User: The target is an ArsR family transcriptional regulator from Verrucomicrobiota.

Target sequence: MTTAKIDLFTDKQVELSRFARSLSHPARIAIVGLLQESEKMSCSEIVEALPLAQATVSQHLKALRESGLVSGESCGTQVCYSLVPDQIRDFCSEFRKMLGQ

Starting minibinder: DEEEEEELDERIWRIMLRFLIRFAEEIRTAEDEEEAEEIAATILGLLLKALSDIPDLSPEEVLAFAVFFRSMINNISQNVRRNLRRRRRR

The two are predicted to dock like this:
């Protein structure tokens, strides 16, 4: 952008806001915290580690997967979940670049 | 330079996540809105100090991440506060 009066409500700001909102849920933060410490966890392992019902964990894992923060892959007969570090770093990088112009 | 920027972004993320986790755990113990606000202010102050210690992060970037973090904890606090009984007001 070349104008001095850039509207700060750009598409990029909307995307950053959505990212913040996807993490702004206590259950999702608890799940992300477990996955930060453990490389991979199945849904049942996450359920055992948290005071949350399995249906609730499944709903939040689906939302985290849809936001790109968490991925699922086969590990034996189950699906194991892990954080997507590249997505997280890309978000931080885009945020700094937008503001550090 | 790309490798250094990726390490910086990963460090920022780990710091923010650490304090988000701590906030989410502590806010569950808040009995009223005043206590919730004290927890939020304390955690935000700790985040600001941790980010300011990163030499490659400008003051503008520190402020931007702090504002972003504040938005996230405000949303968390609002969700928790809807379940708090307001009988014990300040």
């Amino acid at each position: 952008m070349t104008t001095a009066k850039i509207d700060l409500f750009t598409d990029k700001q909307v995307e950053l806001s959505r990212f913040a909102r996807s993490l702004s849920h206590p259950a999702r933060i608890a799940i992300v915290g477990l996955l930060q410490e453990s490389e991979k966890m199945s849904c049942s392992e996450i359920v055992e580690a948290l005071p949350l019902a399995q249906a609730t964990v499944s709903q939040h894992l689906k939302a985290l997967r849809e936001s790109g923060l968490v991925s699922g892959e086969s590990c034996g007969t189950q699906v194991c979940y892990s954080l997507v570090p590249d997505q997280i770093r890309d978000f931080c990088s885009e945020f700094r670049k937008m503001l550090g112009q | 330079d790309e490798e250094e920027e990726e390490e910086l972004d990963e460090r920022i993320w780990r710091i923010m996540l650490r304090f988000l986790i701590r906030f989410a755990e502590e806010i569950r113990t808040a009995e009223d809105e005043e206590e919730a606000e004290e927890i939020a202010a304390t955690i935000l102050g700790l985040l600001l100090k941790a980010l300011s210690d990163i030499p490659d992060l400008s003051p503008e970037e520190v402020l931007a991440f702090a504002v972003f973090f504040r938005s996230m904890i405000n949303n968390i606090s609002q969700n928790v506060r809807r379940n708090l009984r307001r009988r014990r007001r300040r």

Expert: All structures and binding outcomes here are a computer model's predictions, not measurements.

User: What do A64G and I76V, both in binder helix 3, do?

Expert: The pair is predicted to bind better and becomes the working design. The start has no reliable placement on the target, but now V76 rests against target S24 and P26, while G64 grazes target F95 and L99. Both mutations shrink a side chain, which may let the helix settle closer, though their effects cannot be separated.

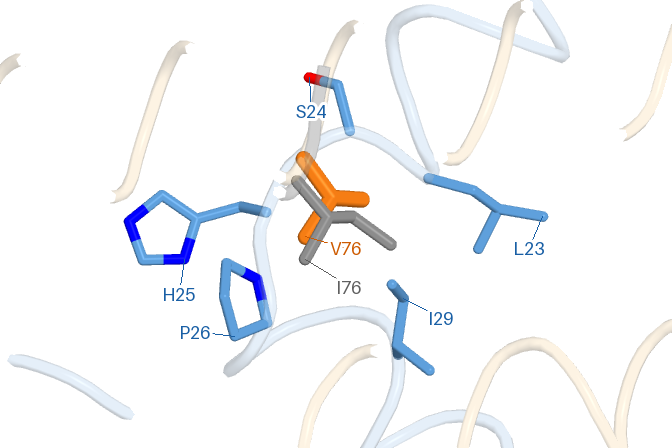
I76V beside target S24, H25 and P26, with the old side chain gray, the new one orange and target residues blue. The close-ups each come from a single predicted structure, whose polar contacts are dashed; the text goes by what most predictions agree on, which may be fewer bonds.

User: What about W13F in helix 1 with G45E in helix 2?

Expert: This variant is predicted to bind far worse and is dropped. Binder W13 lies against target F19, L23, V32 and I88 and hydrogen-bonds to Q36, while binder G45 has no lasting contact. The mutant has no dependable pose. Phenylalanine cannot make that hydrogen bond, but the new glutamate could also be responsible.

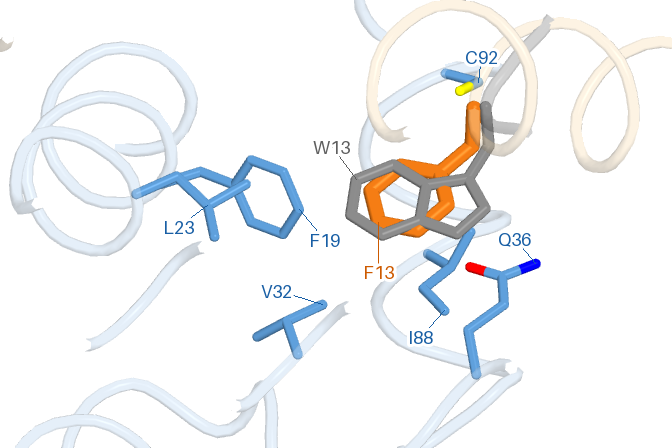
W13F among target F19, L23, V32, Q36 and I88.

User: How does D32T, in a loop, fare with F68L in helix 3?

Expert: It is predicted to bind far more tightly, and both mutations are kept. Binder position 32 has no stable contact either way. F68 touches target A20, F91 and F95, whereas L68 keeps just the two aromatics. Elsewhere, binder E61 gains a salt bridge to target R96 and binder M72 meets target L23, while binder W13 and R14 stop packing against target F19 and Q36, respectively. The smaller leucine may seat helix 3 better, although D32T could contribute.

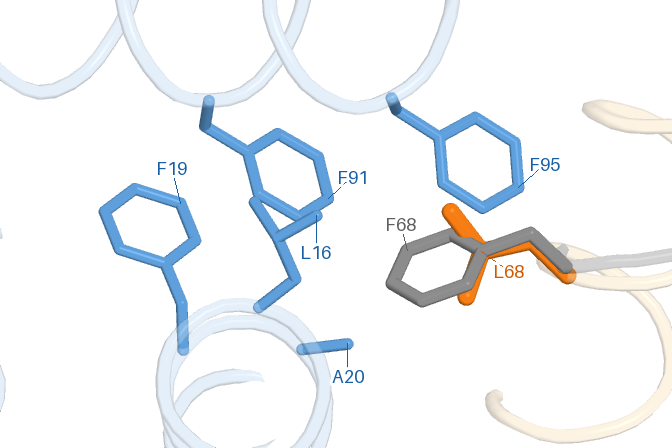
F68L near target A20, F91 and F95.

User: And E5L in helix 1 with F65D in helix 3?

Expert: Predicted binding is much weaker, so neither stays. Binder E5 only brushes target R96, but F65 lies against target F95 and R96, and the variant cannot be placed reliably. The likelier cause is trading an aromatic ring for a short, charged group that is costly to bury.

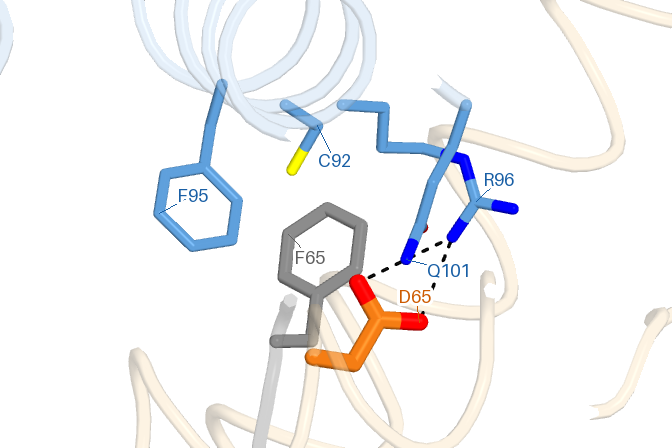
F65D with target C92, F95 and R96.

User: The next step pairs E6W in helix 1 with L68M. What happens?

Expert: The result is predicted to bind far worse and is set aside. W6 touches target R89 as E6 does, and M68 adds target A20 to F91 and F95. Binder D9 also reaches R89, but binder E61 loses its salt bridge to target R96. That loss may matter, as may removing a negative charge beside R89.

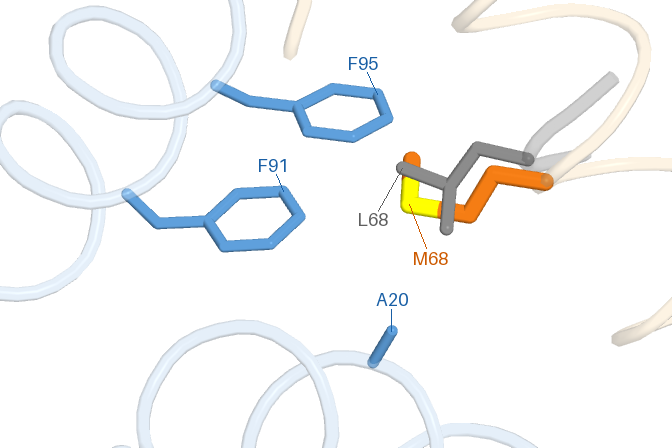
L68M facing target A20, F91 and F95.

User: What comes of R14P and L20E, both in helix 1?

Expert: They are predicted to weaken binding greatly, and the working design stands. Binder R14 skims target Q36, while L20 nestles against target L23 and I29. No credible pose remains afterward. Either mutation could explain it, since proline disrupts helices and glutamate puts a charge against a hydrophobic patch.

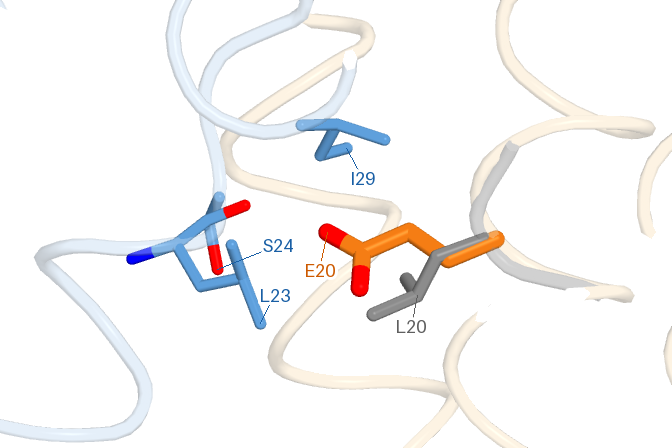
L20E, laid onto the earlier design's pose, near target L23, S24 and I29.

User: What if L68M comes with I12V in helix 1?

Expert: That is predicted to bind much more weakly and is discarded. Binder V12 loses the faint contact I12 has with target C92 and R96, and M68 again adds target A20. Two poor results sharing L68M suggest that flexible methionine suits the site at target F91 and F95 less well than leucine, though neither step isolates it.

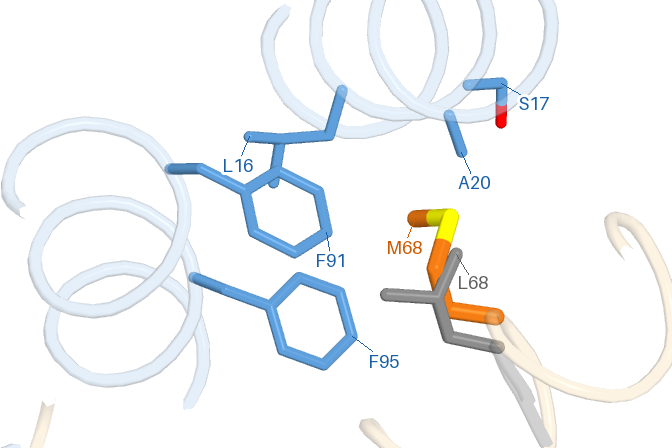
L68M amid target L16, S17, A20, F91 and F95.

User: How about L68F with V76Q?

Expert: This pair is predicted to bind far worse, so L68 and V76 stay. Binder L68 sits against target F91 and F95, and V76 against target S24 and P26, but the variant has no trustworthy pose. Since F68 allows one after the first step, the longer, polar glutamine probably adds to any cost of restoring the ring.

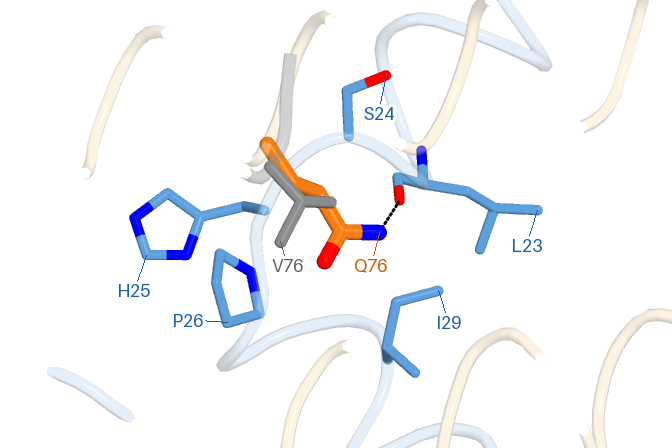
V76Q beside target S24, H25 and P26.

User: And W13F together with G45R?

Expert: It is predicted to bind worse and is not kept. Binder F13 holds on to target L23 and I88 but gives up tryptophan's contacts with V32 and L69 and its hydrogen bond to Q36. R45, like G45, makes no consistent contact. Binder D9 and I12 gain packing against target R89 and C92, respectively, apparently without making up the difference.

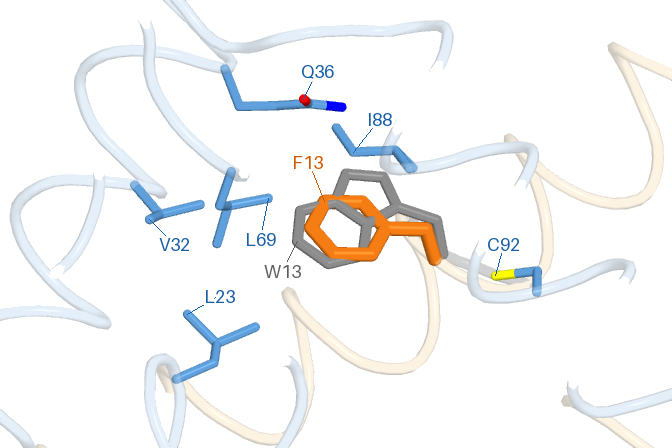
W13F among target L23, V32, Q36, L69 and I88.

User: What happens with M72Q and N75D in helix 3?

Expert: The variant is predicted to bind far more weakly, leaving the working design unchanged. Binder M72 lies against target A20 and L23, while N75 lightly touches target R21 and S24. After the mutations, the binder has no convincing placement. A polar amide probably suits the nonpolar A20 and L23 poorly, though the new charge at position 75 may share the blame.

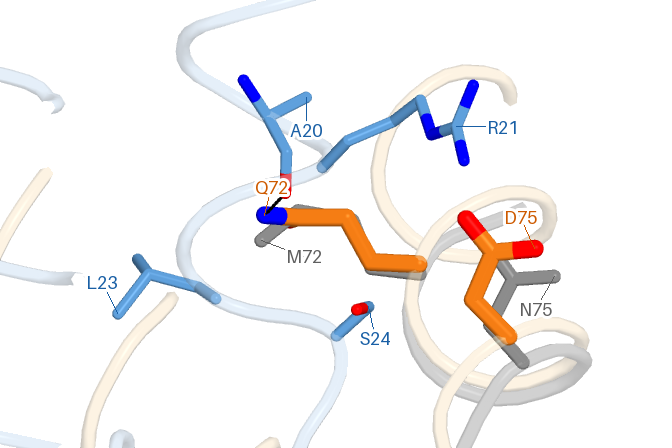
M72Q and N75D near target A20, R21, L23 and S24.

User: What does W13F do alongside D9N, one turn away in helix 1?

Expert: This combination is predicted to bind better and becomes the working design. F13 again keeps only target L23 and I88. Binder D9 touches target C92 and S93 and forms a salt bridge with R96; N9 retains that packing, adds R89 and hydrogen-bonds to R96 instead. Binder E10 gains packing and a salt bridge with target R89, and binder I12 settles against target C92. W13F thus fares differently with different partners, and the new contacts around R89 may offset the smaller ring here.

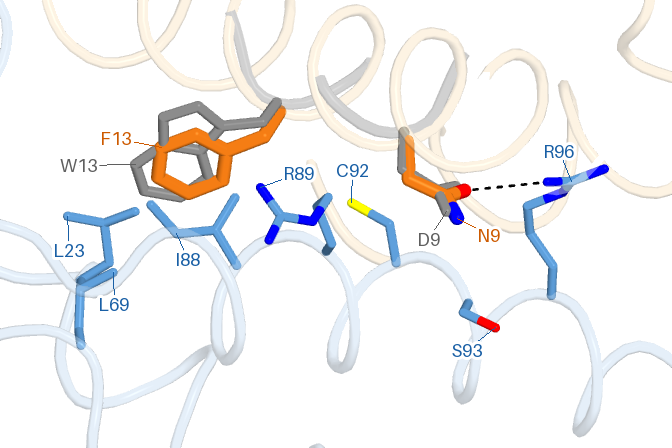
W13F and D9N with target L23, I88, R89, C92, S93 and R96.

User: How do I21A in helix 1 and S58T in a loop fare?

Expert: Together they are predicted to bind worse, and both are dropped. Binder I21 rests on target I29, which A21 hardly reaches, and T58 loses the glancing contact S58 has with target Q101. The lost hydrophobic packing on I29 seems the more likely cause.

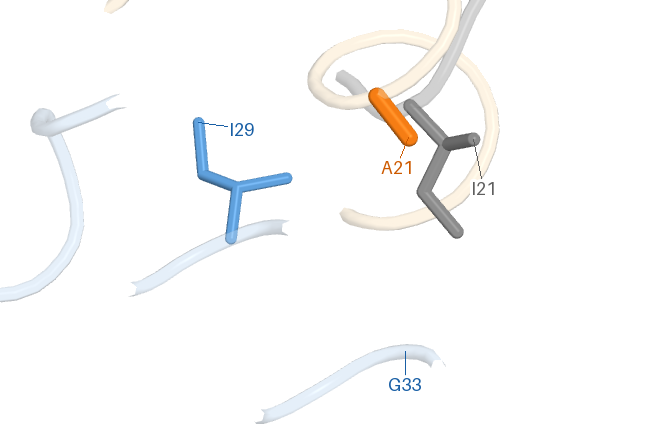
I21A beside target I29 and G33.

User: And E6Q with the loop mutation L57Y?

Expert: This design is predicted to bind much worse and is set aside. Binder E6 lies along target R89 and L57 just grazes target R96, but the mutant has no dependable pose. Neutralizing the glutamate may reduce attraction to R89, or the bulky tyrosine may disturb the loop. These modest contacts do not clearly explain so large an effect.

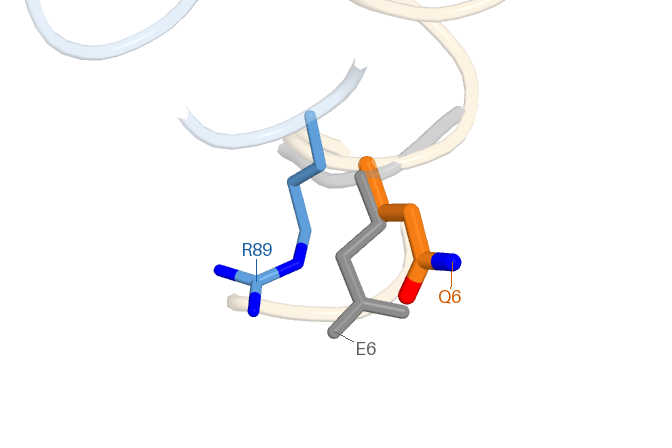
E6Q next to target R89.

User: What about R14E with F65D?

Expert: The pair is predicted to bind far more weakly and is not carried forward. Binder R14 only brushes target Q36, whereas F65 now lies against target C92, F95 and R96. Both variants containing F65D lack a reliable pose, which suggests that this site needs a hydrophobic side chain, although the mutation never appears alone.

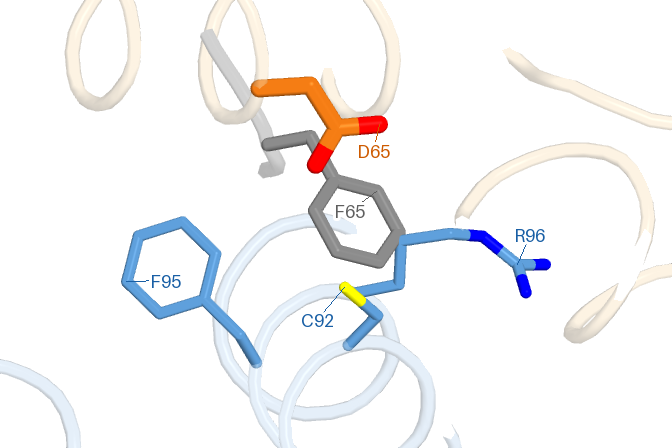
F65D facing target C92, F95 and R96.

User: What do E60R and N79I, both in helix 3, do?

Expert: With these the binder is predicted to bind more tightly, and both join the working design. E60 skims target L99, while R60 hydrogen-bonds to its backbone. I79 gives up the hydrogen bond from N79 to the target S24 backbone, but keeps contact with H25 and adds P26. Binder V76 also gains target H25. Arginine's reach and isoleucine's nonpolar fit against the two rings could each help.

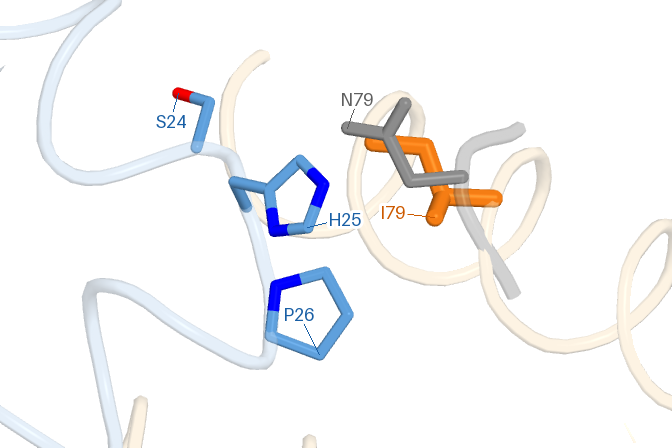
N79I beside target S24, H25 and P26.

User: How about A24I in helix 1 with G64F?

Expert: That is predicted to bind far worse, so A24 and G64 remain. Binder I24 adds target P26 to alanine's contact with I29, and F64 presses against target F95 and L99, which glycine only grazes. Binder F13 and R14 gain packing with target V32 and Q36, but binder N9, F13 and I21 lose it with target R89, L69 and I29, respectively. The added bulk may push the helices out of their favored positions.

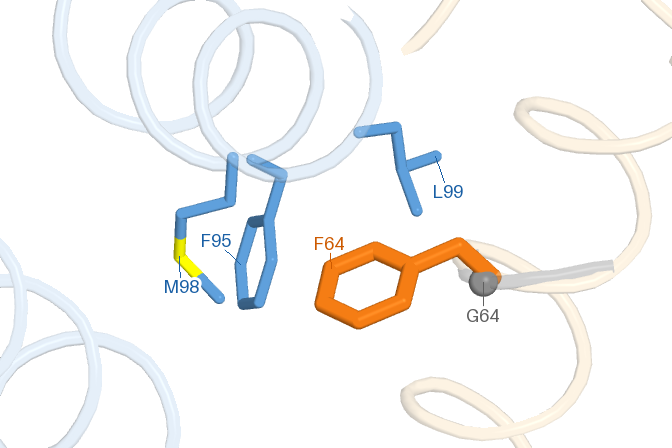
G64F near target F95, M98 and L99.

User: What if I21A comes with L17I, also in helix 1?

Expert: The variant is predicted to bind more weakly and is discarded. Binder I17 keeps leucine's contacts with target V32 and Q36 and adds L23, and binder F13 gains target V32, but A21 again scarcely reaches target I29. Both steps with I21A lose ground, hinting that position 21 needs the longer side chain.

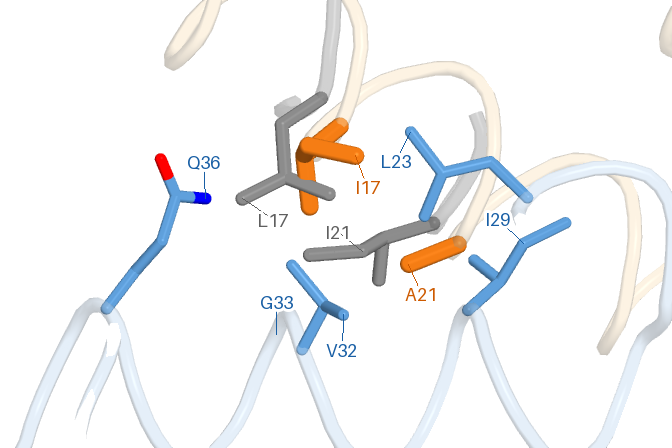
L17I and I21A among target L23, I29, V32, G33 and Q36.

User: And F65I with L68E?

Expert: This is predicted to bind far worse, and neither mutation is kept. Binder F65 covers target C92, F95 and R96, and L68 meets target F91 and F95, but no credible pose survives the change. Burying glutamate against two aromatic rings is probably costly, and isoleucine may cover less surface than phenylalanine.

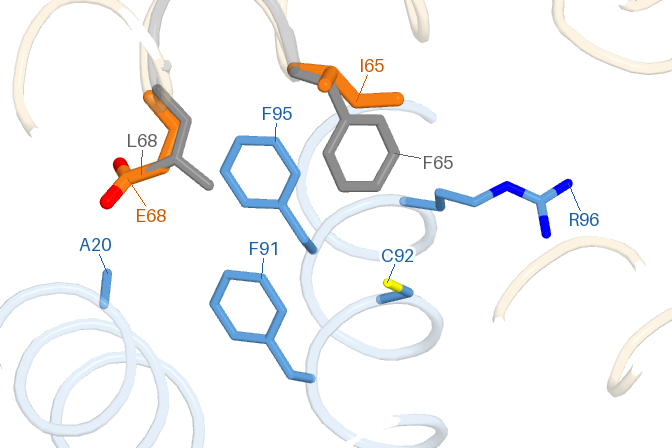
L68E and F65I with target A20, F91, C92, F95 and R96.

User: Which design is best overall?

Expert: It is the working design carrying D9N, W13F, D32T, E60R, A64G, F68L, I76V and N79I. It is predicted to bind far better than the start, with a confidently modelled interface.

Final sequence: DEEEEEELNERIFRIMLRFLIRFAEEIRTAETEEEAEEIAATILGLLLKALSDIPDLSPREVLGFAVLFRSMINNVSQIVRRNLRRRRRR

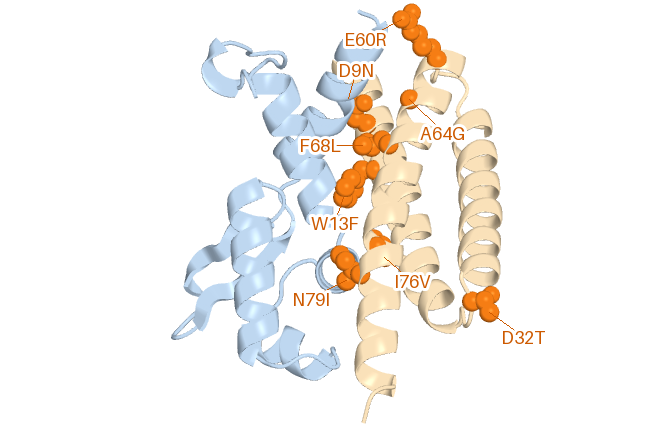
The whole final complex, with the target pale blue, the binder pale orange and side chains that differ from the start as orange spheres.

User: What does this target want from a binder?

Expert: The predictions favor a hydrophobic face formed by helices 1 and 3. On helix 1, binder F13, L17, L20 and I21 cover target L23, I29, V32 and I88. On helix 3, they favor an aromatic at 65 and leucine at 68 against the target's F91 to R96 stretch, methionine at 72 against target A20 and L23, and branched nonpolar residues at 76 and 79 against target H25 and P26.

Polar contacts line the edge. Binder E5 and E61 form salt bridges with target R96, and binder E10 forms one with target R89. Binder N9 hydrogen-bonds to target R96, and binder R60 to the backbone of target L99.

The predictions disfavor charged or polar groups at binder positions 20, 65, 68, 72 and 76, methionine at 68, proline within helix 1, alanine at 21, and added bulk at 24 and 64 together. Since every step pairs two mutations, each preference at a single position is an inference.